# Fitting a minibinder to the helical face of a VapC45 PIN-like domain

A surface made of helices offers few free backbone groups to pair with, so a binder must recognize it largely through side chains, covering nonpolar patches without stranding polar groups away from water. The site on this target, a VapC45 PIN-like domain-containing protein, posed that problem with a mixture of glycines, aliphatic residues and charges, bordered by loops.

Target sequence: MKIYIDENLPYRALVEPLTKLFRKHVFRHPGQETLTGVEDVELFESLSERDFDAIITQDANQLSNSDERSGLRSAGLHWIGVPQLNEPGLHGLGAVAGMVISGLPYFFESDAELPHIYRLKPAAHRAKRGPDIEPV

Starting minibinder, 71 residues: ADDAFDLDDDFNLSDFPRSPKEEWRAALLREVKANYKEYYGDGESSERLEAIEEFVDLLLEVIRELLREAA

This is the structural model for those sequences.
């Protein structure tokens, strides 16, 4: 899988550790792709042209718009959402990192051929294991 | 709140402990393991626990390099 880490995440801290943990997969960030500041629909098109399978992002509003959902479907992109945590510093970073490394295997092991939404959840939620998953 | 996770703000030195690397590691490991336990329960293998610890050690190394560059 080829995965884009969006600019609203601590991508400079995450890319190398994720790449070494998930050696069968490729992680890229905006600086590596020269996509900093690109708007959502254009971003999705650019990611599709570069053979990306998924985007990891913290922008929950990105999916409240039907045009953005259609952009993901047209690009063939899975969407992996990290909820915004109002937890600064090291604990916030650890929570984000924890959600990503725990949730990604659900995506990697999925048999879904069509794009899906994977909404990651912080540790305090126990109603259901794993991310919330739905078609795009 | 509406605050996005901002890389520049997340590495503010006033928010990180100035104590030894061990305390930073413990804080990161606690948060990462808490989410892993939420997703997979308490039955994880020792190989997965070791992989989590290696991930945390590398994450900590990268954070410290980023903070050094920002200083």
């Amino acid at each position: 899988m080829k995965i884009y880490i969006d600019e609203n995440l601590p991508y400079r801290a995450l890319v190398e550790p994720l790449t070494k943990l998930f050696r069968k997969h490729v992680f890229r960030h905006p600086g590596q792709e020269t996509l900093t500041g690109v708007e959502d629909v254009e971003l999705f098109e650019s990611l599709s042209e570069r053979d990306f399978d998924a985007i990891i992002t913290q922008d929950a509003n990105q999916l409240s718009n039907s045009d953005e959902r259609s952009g993901l479907r047209s690009a063939g992109l899975h969407w992996i959402g990290v909820p915004q945590l109002n937890e600064p510093g090291l604990h916030g970073l650890g929570a984000v990192a924890g959600m990503v490394i725990s949730g990604l295997p659900y995506f990697f092991e999925s048999d879904a051929e069509l794009p899906h939404i994977y909404r990651l959840k912080p540790a305090a939620h126990r109603a259901k294991r794993g991310p919330d998953i739905e078609p795009v | 709140a509406d605050d996005a996770f901002d890389l520049d703000d997340d590495f503010n030195l006033s928010d990180f402990p100035r104590s030894p690397k061990e305390e930073w590691r413990a804080a990161l490991l606690r948060e990462v393991k808490a989410n892993y336990k939420e997703y997979y329960g308490d039955g994880e293998s020792s190989e997965r626990l070791e992989a989590i610890e290696e991930f945390v050690d590398l994450l900590l190394e990268v954070i410290r390099e980023l903070l050094r560059e920002a200083a």

Every structure and outcome here was computed, and none was measured.

In the starting model, binder helix 1 ran along the target from L90 to Y106 and reached the loop around A123. Binder helix 2 lay mainly against the target stretch from R12 to L21. Each candidate was made from the current lead, the best design up to that point, and compared with it.

## E31L/Y40E

E31L/Y40E probably left the binder holding the target less tightly. On helix 1, leucine kept the packing of E31 against target H91 and G94 but could not hydrogen-bond to the histidine. Y40 had touched target S102 and Y106 and bonded to the S102 backbone, whereas glutamate only grazed target R129. Either loss could have mattered, and the starting design remained the current lead.

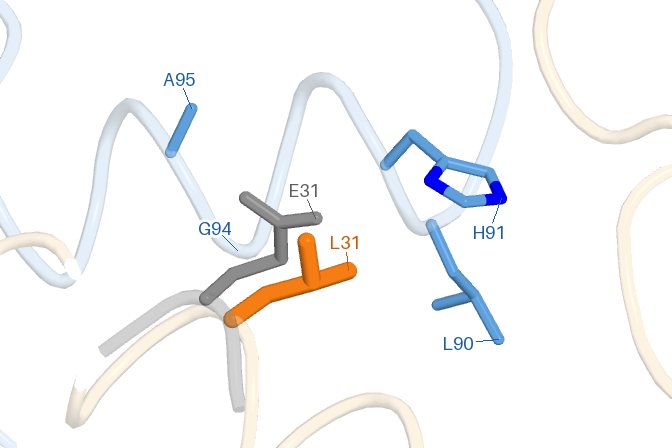
E31L, with the old side chain in gray, the new one in orange, and target L90, H91, G94 and A95 in blue. Dashes in these pictures mark polar contacts in a single prediction; the description keeps to bonds found in a majority of the models.

## V32K/F55M

V32K/F55M was predicted to make binding far worse. V32 on helix 1 had covered target G94, G98 and I101, while F55 on helix 2 sat among target P17, L18, L21, A97 and I101. The candidate could not be placed reliably, so its contacts were unknown. Burying a charge and removing a ring were both plausible costs, and the pair was dropped.

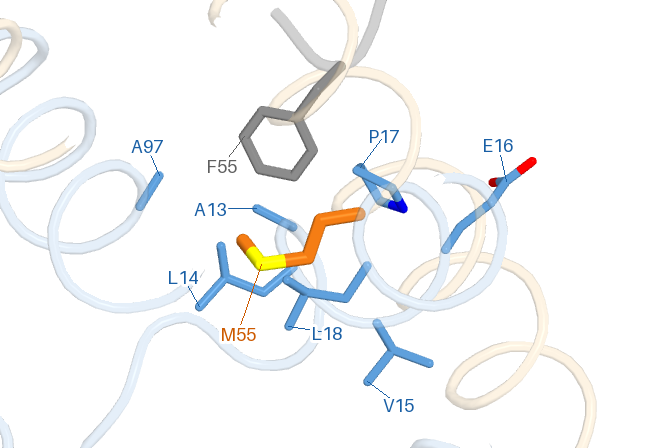
F55M superimposed on the earlier design's pose, near target P17, L18 and A97.

## Y39N

The modelled interface after Y39N was less stable, so tyrosine stayed. From helix 1, its ring had spanned target S102, G103, Y106, G130 and P131, with a hydrogen bond to the K121 backbone. Asparagine bonded to target S102 and the G130 backbone but covered less surface. The new polar contacts apparently did not repay the loss of the tyrosine's reach.

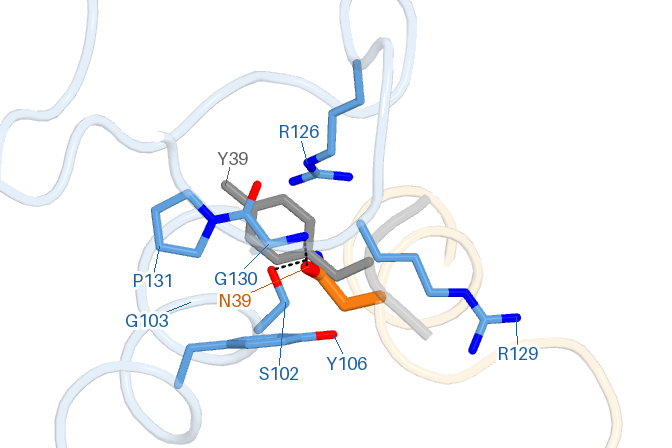
Y39N beside target S102, G103, Y106, G130 and P131.

## A1V/L59I

In the A1V/L59I candidate, predicted binding was weaker than in the current lead. Binder position 1 made no lasting contact with either side chain. On helix 2, isoleucine kept target P17 but lost A13, and binder E65 came near the like charge of target E16. Branching close to the backbone may have disturbed the seating of the helix, although neither mutation was tested alone. Neither was kept.

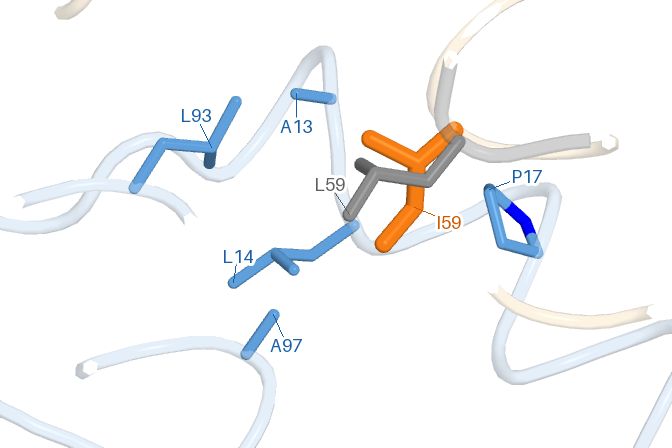
L59I near target A13, P17 and L93.

## L58N

With L58N, the complex was expected to form about as readily as before. This helix 2 leucine had rested on target E16, P17 and K20, and asparagine retained only P17. Packing against the charged residues therefore seemed to contribute little. The current lead was unchanged.

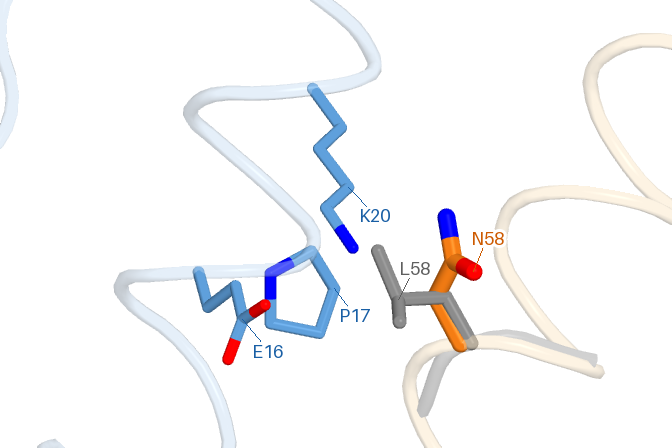
L58N facing target E16, P17 and K20.

## E38S

E38S gave a binder likely to be tighter than the current lead, and it was carried forward. The helix 1 glutamate had contacted target A123, H125 and R126 and hydrogen-bonded to the R126 backbone. Serine touched only A123, so the contacts did not explain the gain. Possibly, immobilizing and partly dehydrating a long charged side chain had cost more than it returned.

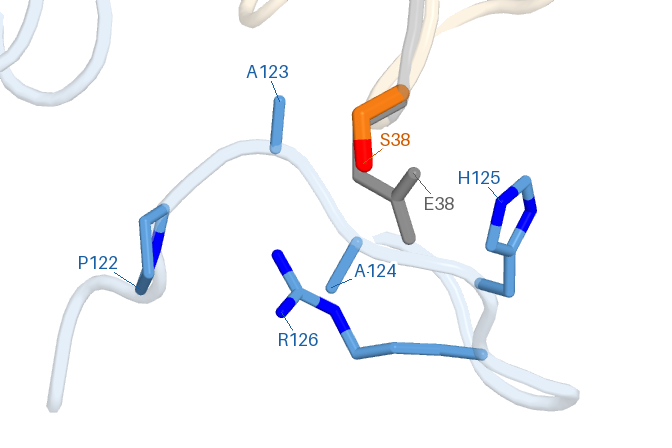
E38S beside the target loop from P122 to R126.

## L28K/A51W

L28K/A51W probably left the binder attached far less tightly, and it was discarded. L28 on helix 1 had lain against target L90 and L93, while A51 on helix 2 just brushed target L21. No dependable arrangement emerged for the candidate. A lysine among leucines would be costly to bury, though the bulky tryptophan could also have interfered.

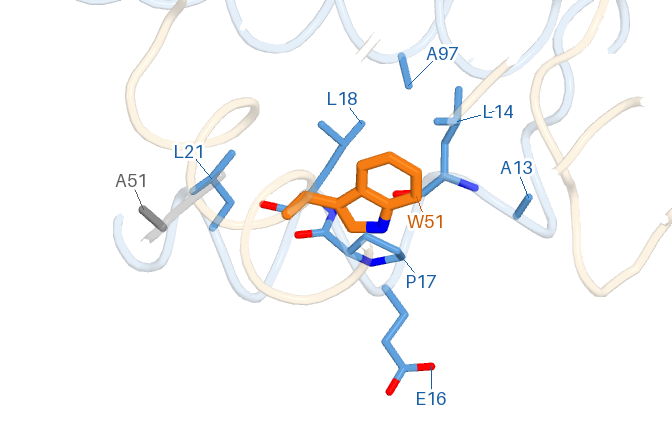
A51W overlaid on the earlier design's pose, near target P17, L18 and L21.

## A27I/N35Q

After A27I/N35Q, the computed interface was more stable, and both helix 1 mutations joined E38S in the current lead. Isoleucine settled against target L90 and H91, which alanine had scarcely reached. Glutamine kept the contacts of N35 with target G98, M99 and A123, added A95 and P122, and hydrogen-bonded to the A123 backbone. Both larger side chains seemed to close gaps, but their contributions could not be separated.

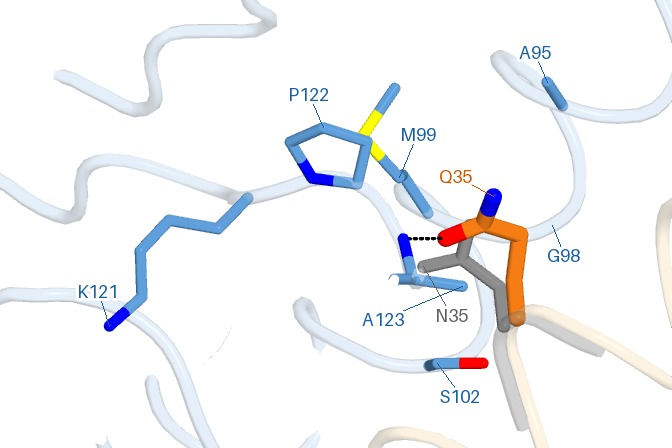
N35Q among target A95, G98, M99, P122 and A123.

## Y36W

In the Y36W candidate, modelled binding was about as strong as in the current lead. This helix 1 position bonded to target S102 through its own backbone, an interaction that survived the swap. Tryptophan added packing against target I101 and S102 without evident benefit, so tyrosine was retained.

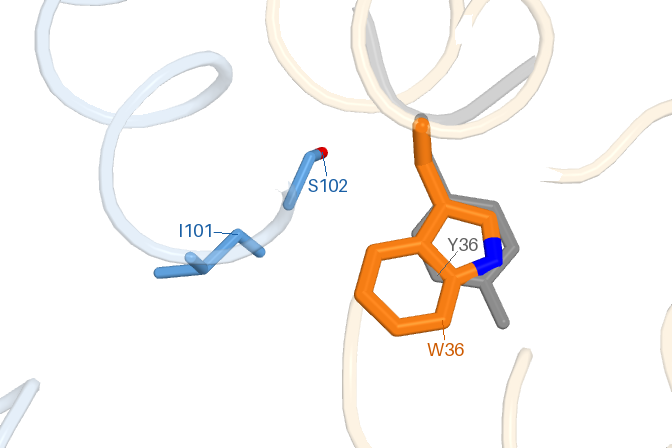
Y36W next to target I101 and S102.

## W24F/E31H

Upon W24F/E31H, the complex was predicted to form about as readily. Both helix 1 replacements preserved the existing roles: phenylalanine still covered target L90, and histidine still hydrogen-bonded to target H91 while touching G94. This suggested that binder position 31 did not require a negative charge. The pair was not adopted.

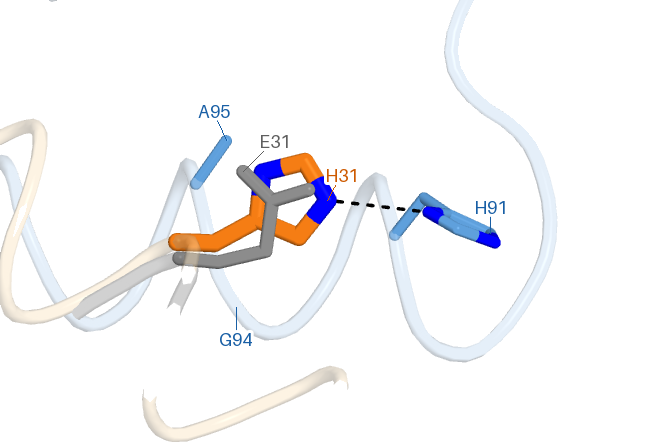
E31H alongside target H91, G94 and A95.

## V32M/F55L

V32M/F55L produced a binder likely to be far looser than the current lead, and it was set aside. Methionine traded target I101 for A97, while leucine lost the contacts of F55 with target L18 and A97. Both replacements were nonpolar, so hydrophobicity alone appeared insufficient. Shape probably mattered at one or both positions.

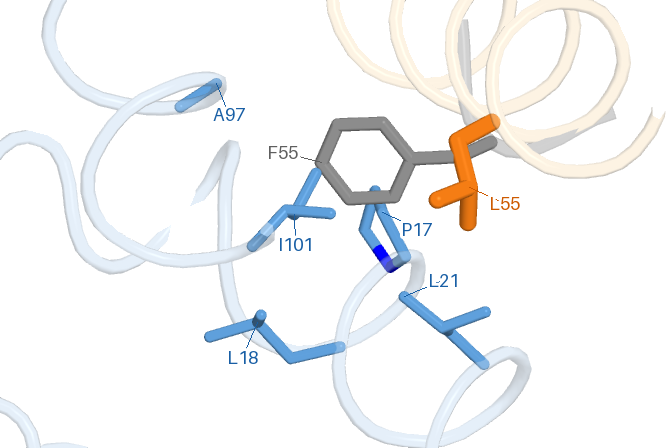
F55L among target P17, L18, L21, A97 and I101.

## L28M/A51W

L28M/A51W probably weakened the binder's hold, and it was not kept. Methionine retained target L90 and L93 and added G94, and tryptophan reached target L21, F22 and I101. Elsewhere, binder Q35 lost target P122 and binder L58 lost target E16. The added bulk may have unsettled the fit, but the contacts gave no clear explanation.

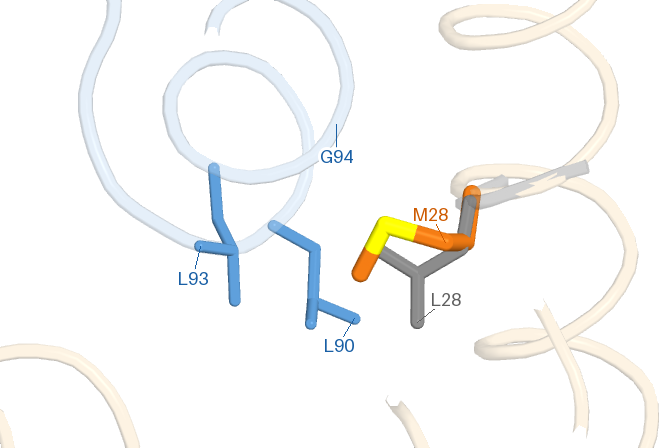
L28M against target L90, L93 and G94.

## E31F/V62E

E31F/V62E was predicted to make binding worse, leaving the current lead in place. Like leucine earlier, phenylalanine at position 31 preserved packing but gave up the hydrogen bond to target H91. On helix 2, glutamate kept the contacts of V62 with target A13 and P17, but put a charge on that nonpolar patch, near target E16. Either change could have been responsible.

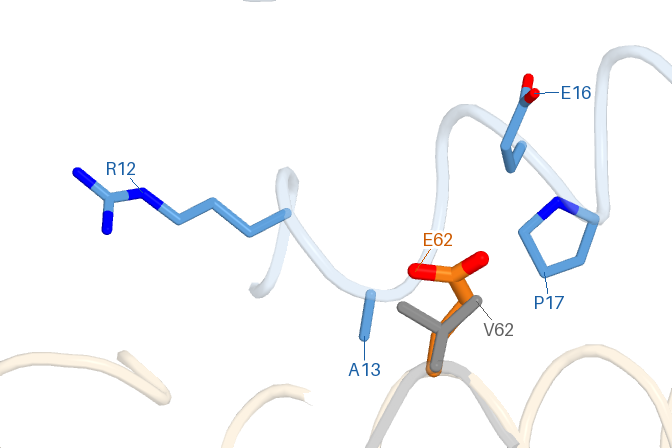
V62E near target R12, A13, E16 and P17.

## L7E/F16L

The modelled interface after L7E/F16L was more stable, and this candidate became the current lead. Both positions lay in the binder's N-terminal loop. Although they had touched the target in the starting model, neither did so consistently just before or after these mutations. Binder V62 gained contact with target E16, and binder Y36 lost its bond to target S102. These changes did not account for the gain, which may have been indirect.

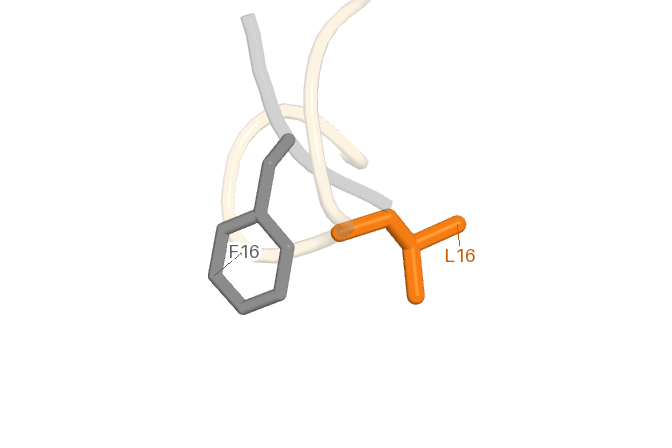
F16L, with the old binder superimposed on the new pose and no target residue near enough to be drawn.

## V32F/L59V

In the V32F/L59V candidate, predicted binding was far weaker than in the current lead, and the pair was rejected. Phenylalanine added target A97 to the G94 and G98 contacts of V32, while valine at position 59 lost target A13, as isoleucine had. Glycines let helices approach closely, so a large ring facing them may have wedged the partners apart.

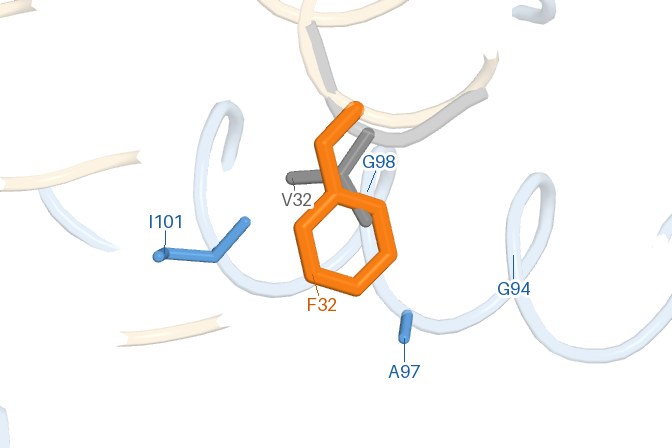
V32F opposite target G94, A97, G98 and I101.

## Y39N/L58S

With Y39N/L58S, the complex was expected to form less readily, and neither mutation was retained. Asparagine bonded to target S102 but lost the tyrosine's contacts with G103, G130 and the K121 backbone. Serine kept target P17 and lost E16 and K20, and the binder shifted on the target. The earlier single mutations pointed to Y39N as the likelier cause.

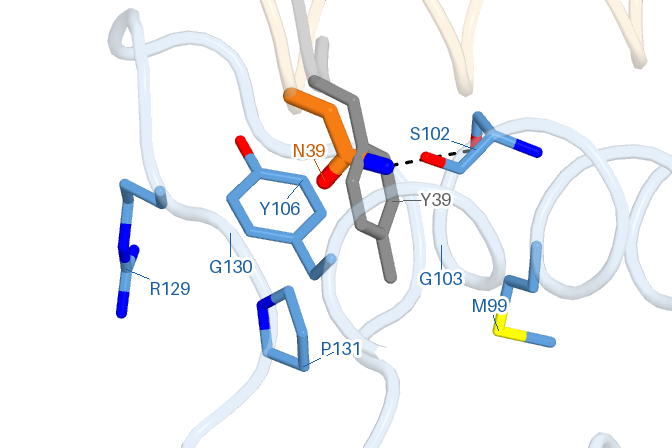
Y39N with target M99, S102, G103, Y106 and G130.

## What this target wants from a binder

The best design carried L7E/F16L/A27I/N35Q/E38S. It was predicted to bind far better than the starting design, with a confidently modelled interface.

Final sequence: ADDAFDEDDDFNLSDLPRSPKEEWRAILLREVKAQYKSYYGDGESSERLEAIEEFVDLLLEVIRELLREAA

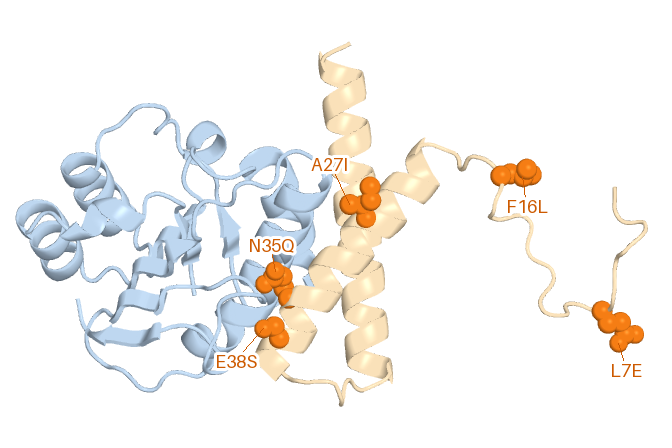
The final complex, with the target in pale blue, the binder in pale orange and side chains that differ from the start as orange spheres.

The predictions favored a closely fitted nonpolar core. Binder W24, I27 and L28 gathered around target L90, the small V32 faced target G94 and G98, and the aromatic F55 bridged the target helices at L18 and A97. Binder L59 and V62 covered target A13 and P17.

Around that core, they favored side chains that both packed and hydrogen-bonded: binder E31, or histidine, with target H91, and binder Q35, Y39 and Y40 with the target backbone at A123, K121 and S102, respectively. Serine was preferred to glutamate at binder position 38, while positions 24, 36 and 58 tolerated some change. The loop pair L7E/F16L helped for unexplained reasons.

The predictions argued against charge or extra bulk at binder positions 28 and 32, tryptophan at 51, loss of the rings at 39, 40 and 55, beta-branching at 59, glutamate at 62 and a purely nonpolar residue at 31. Apart from Y39N, these warnings came from paired mutations, so the blame at any single position remained an inference.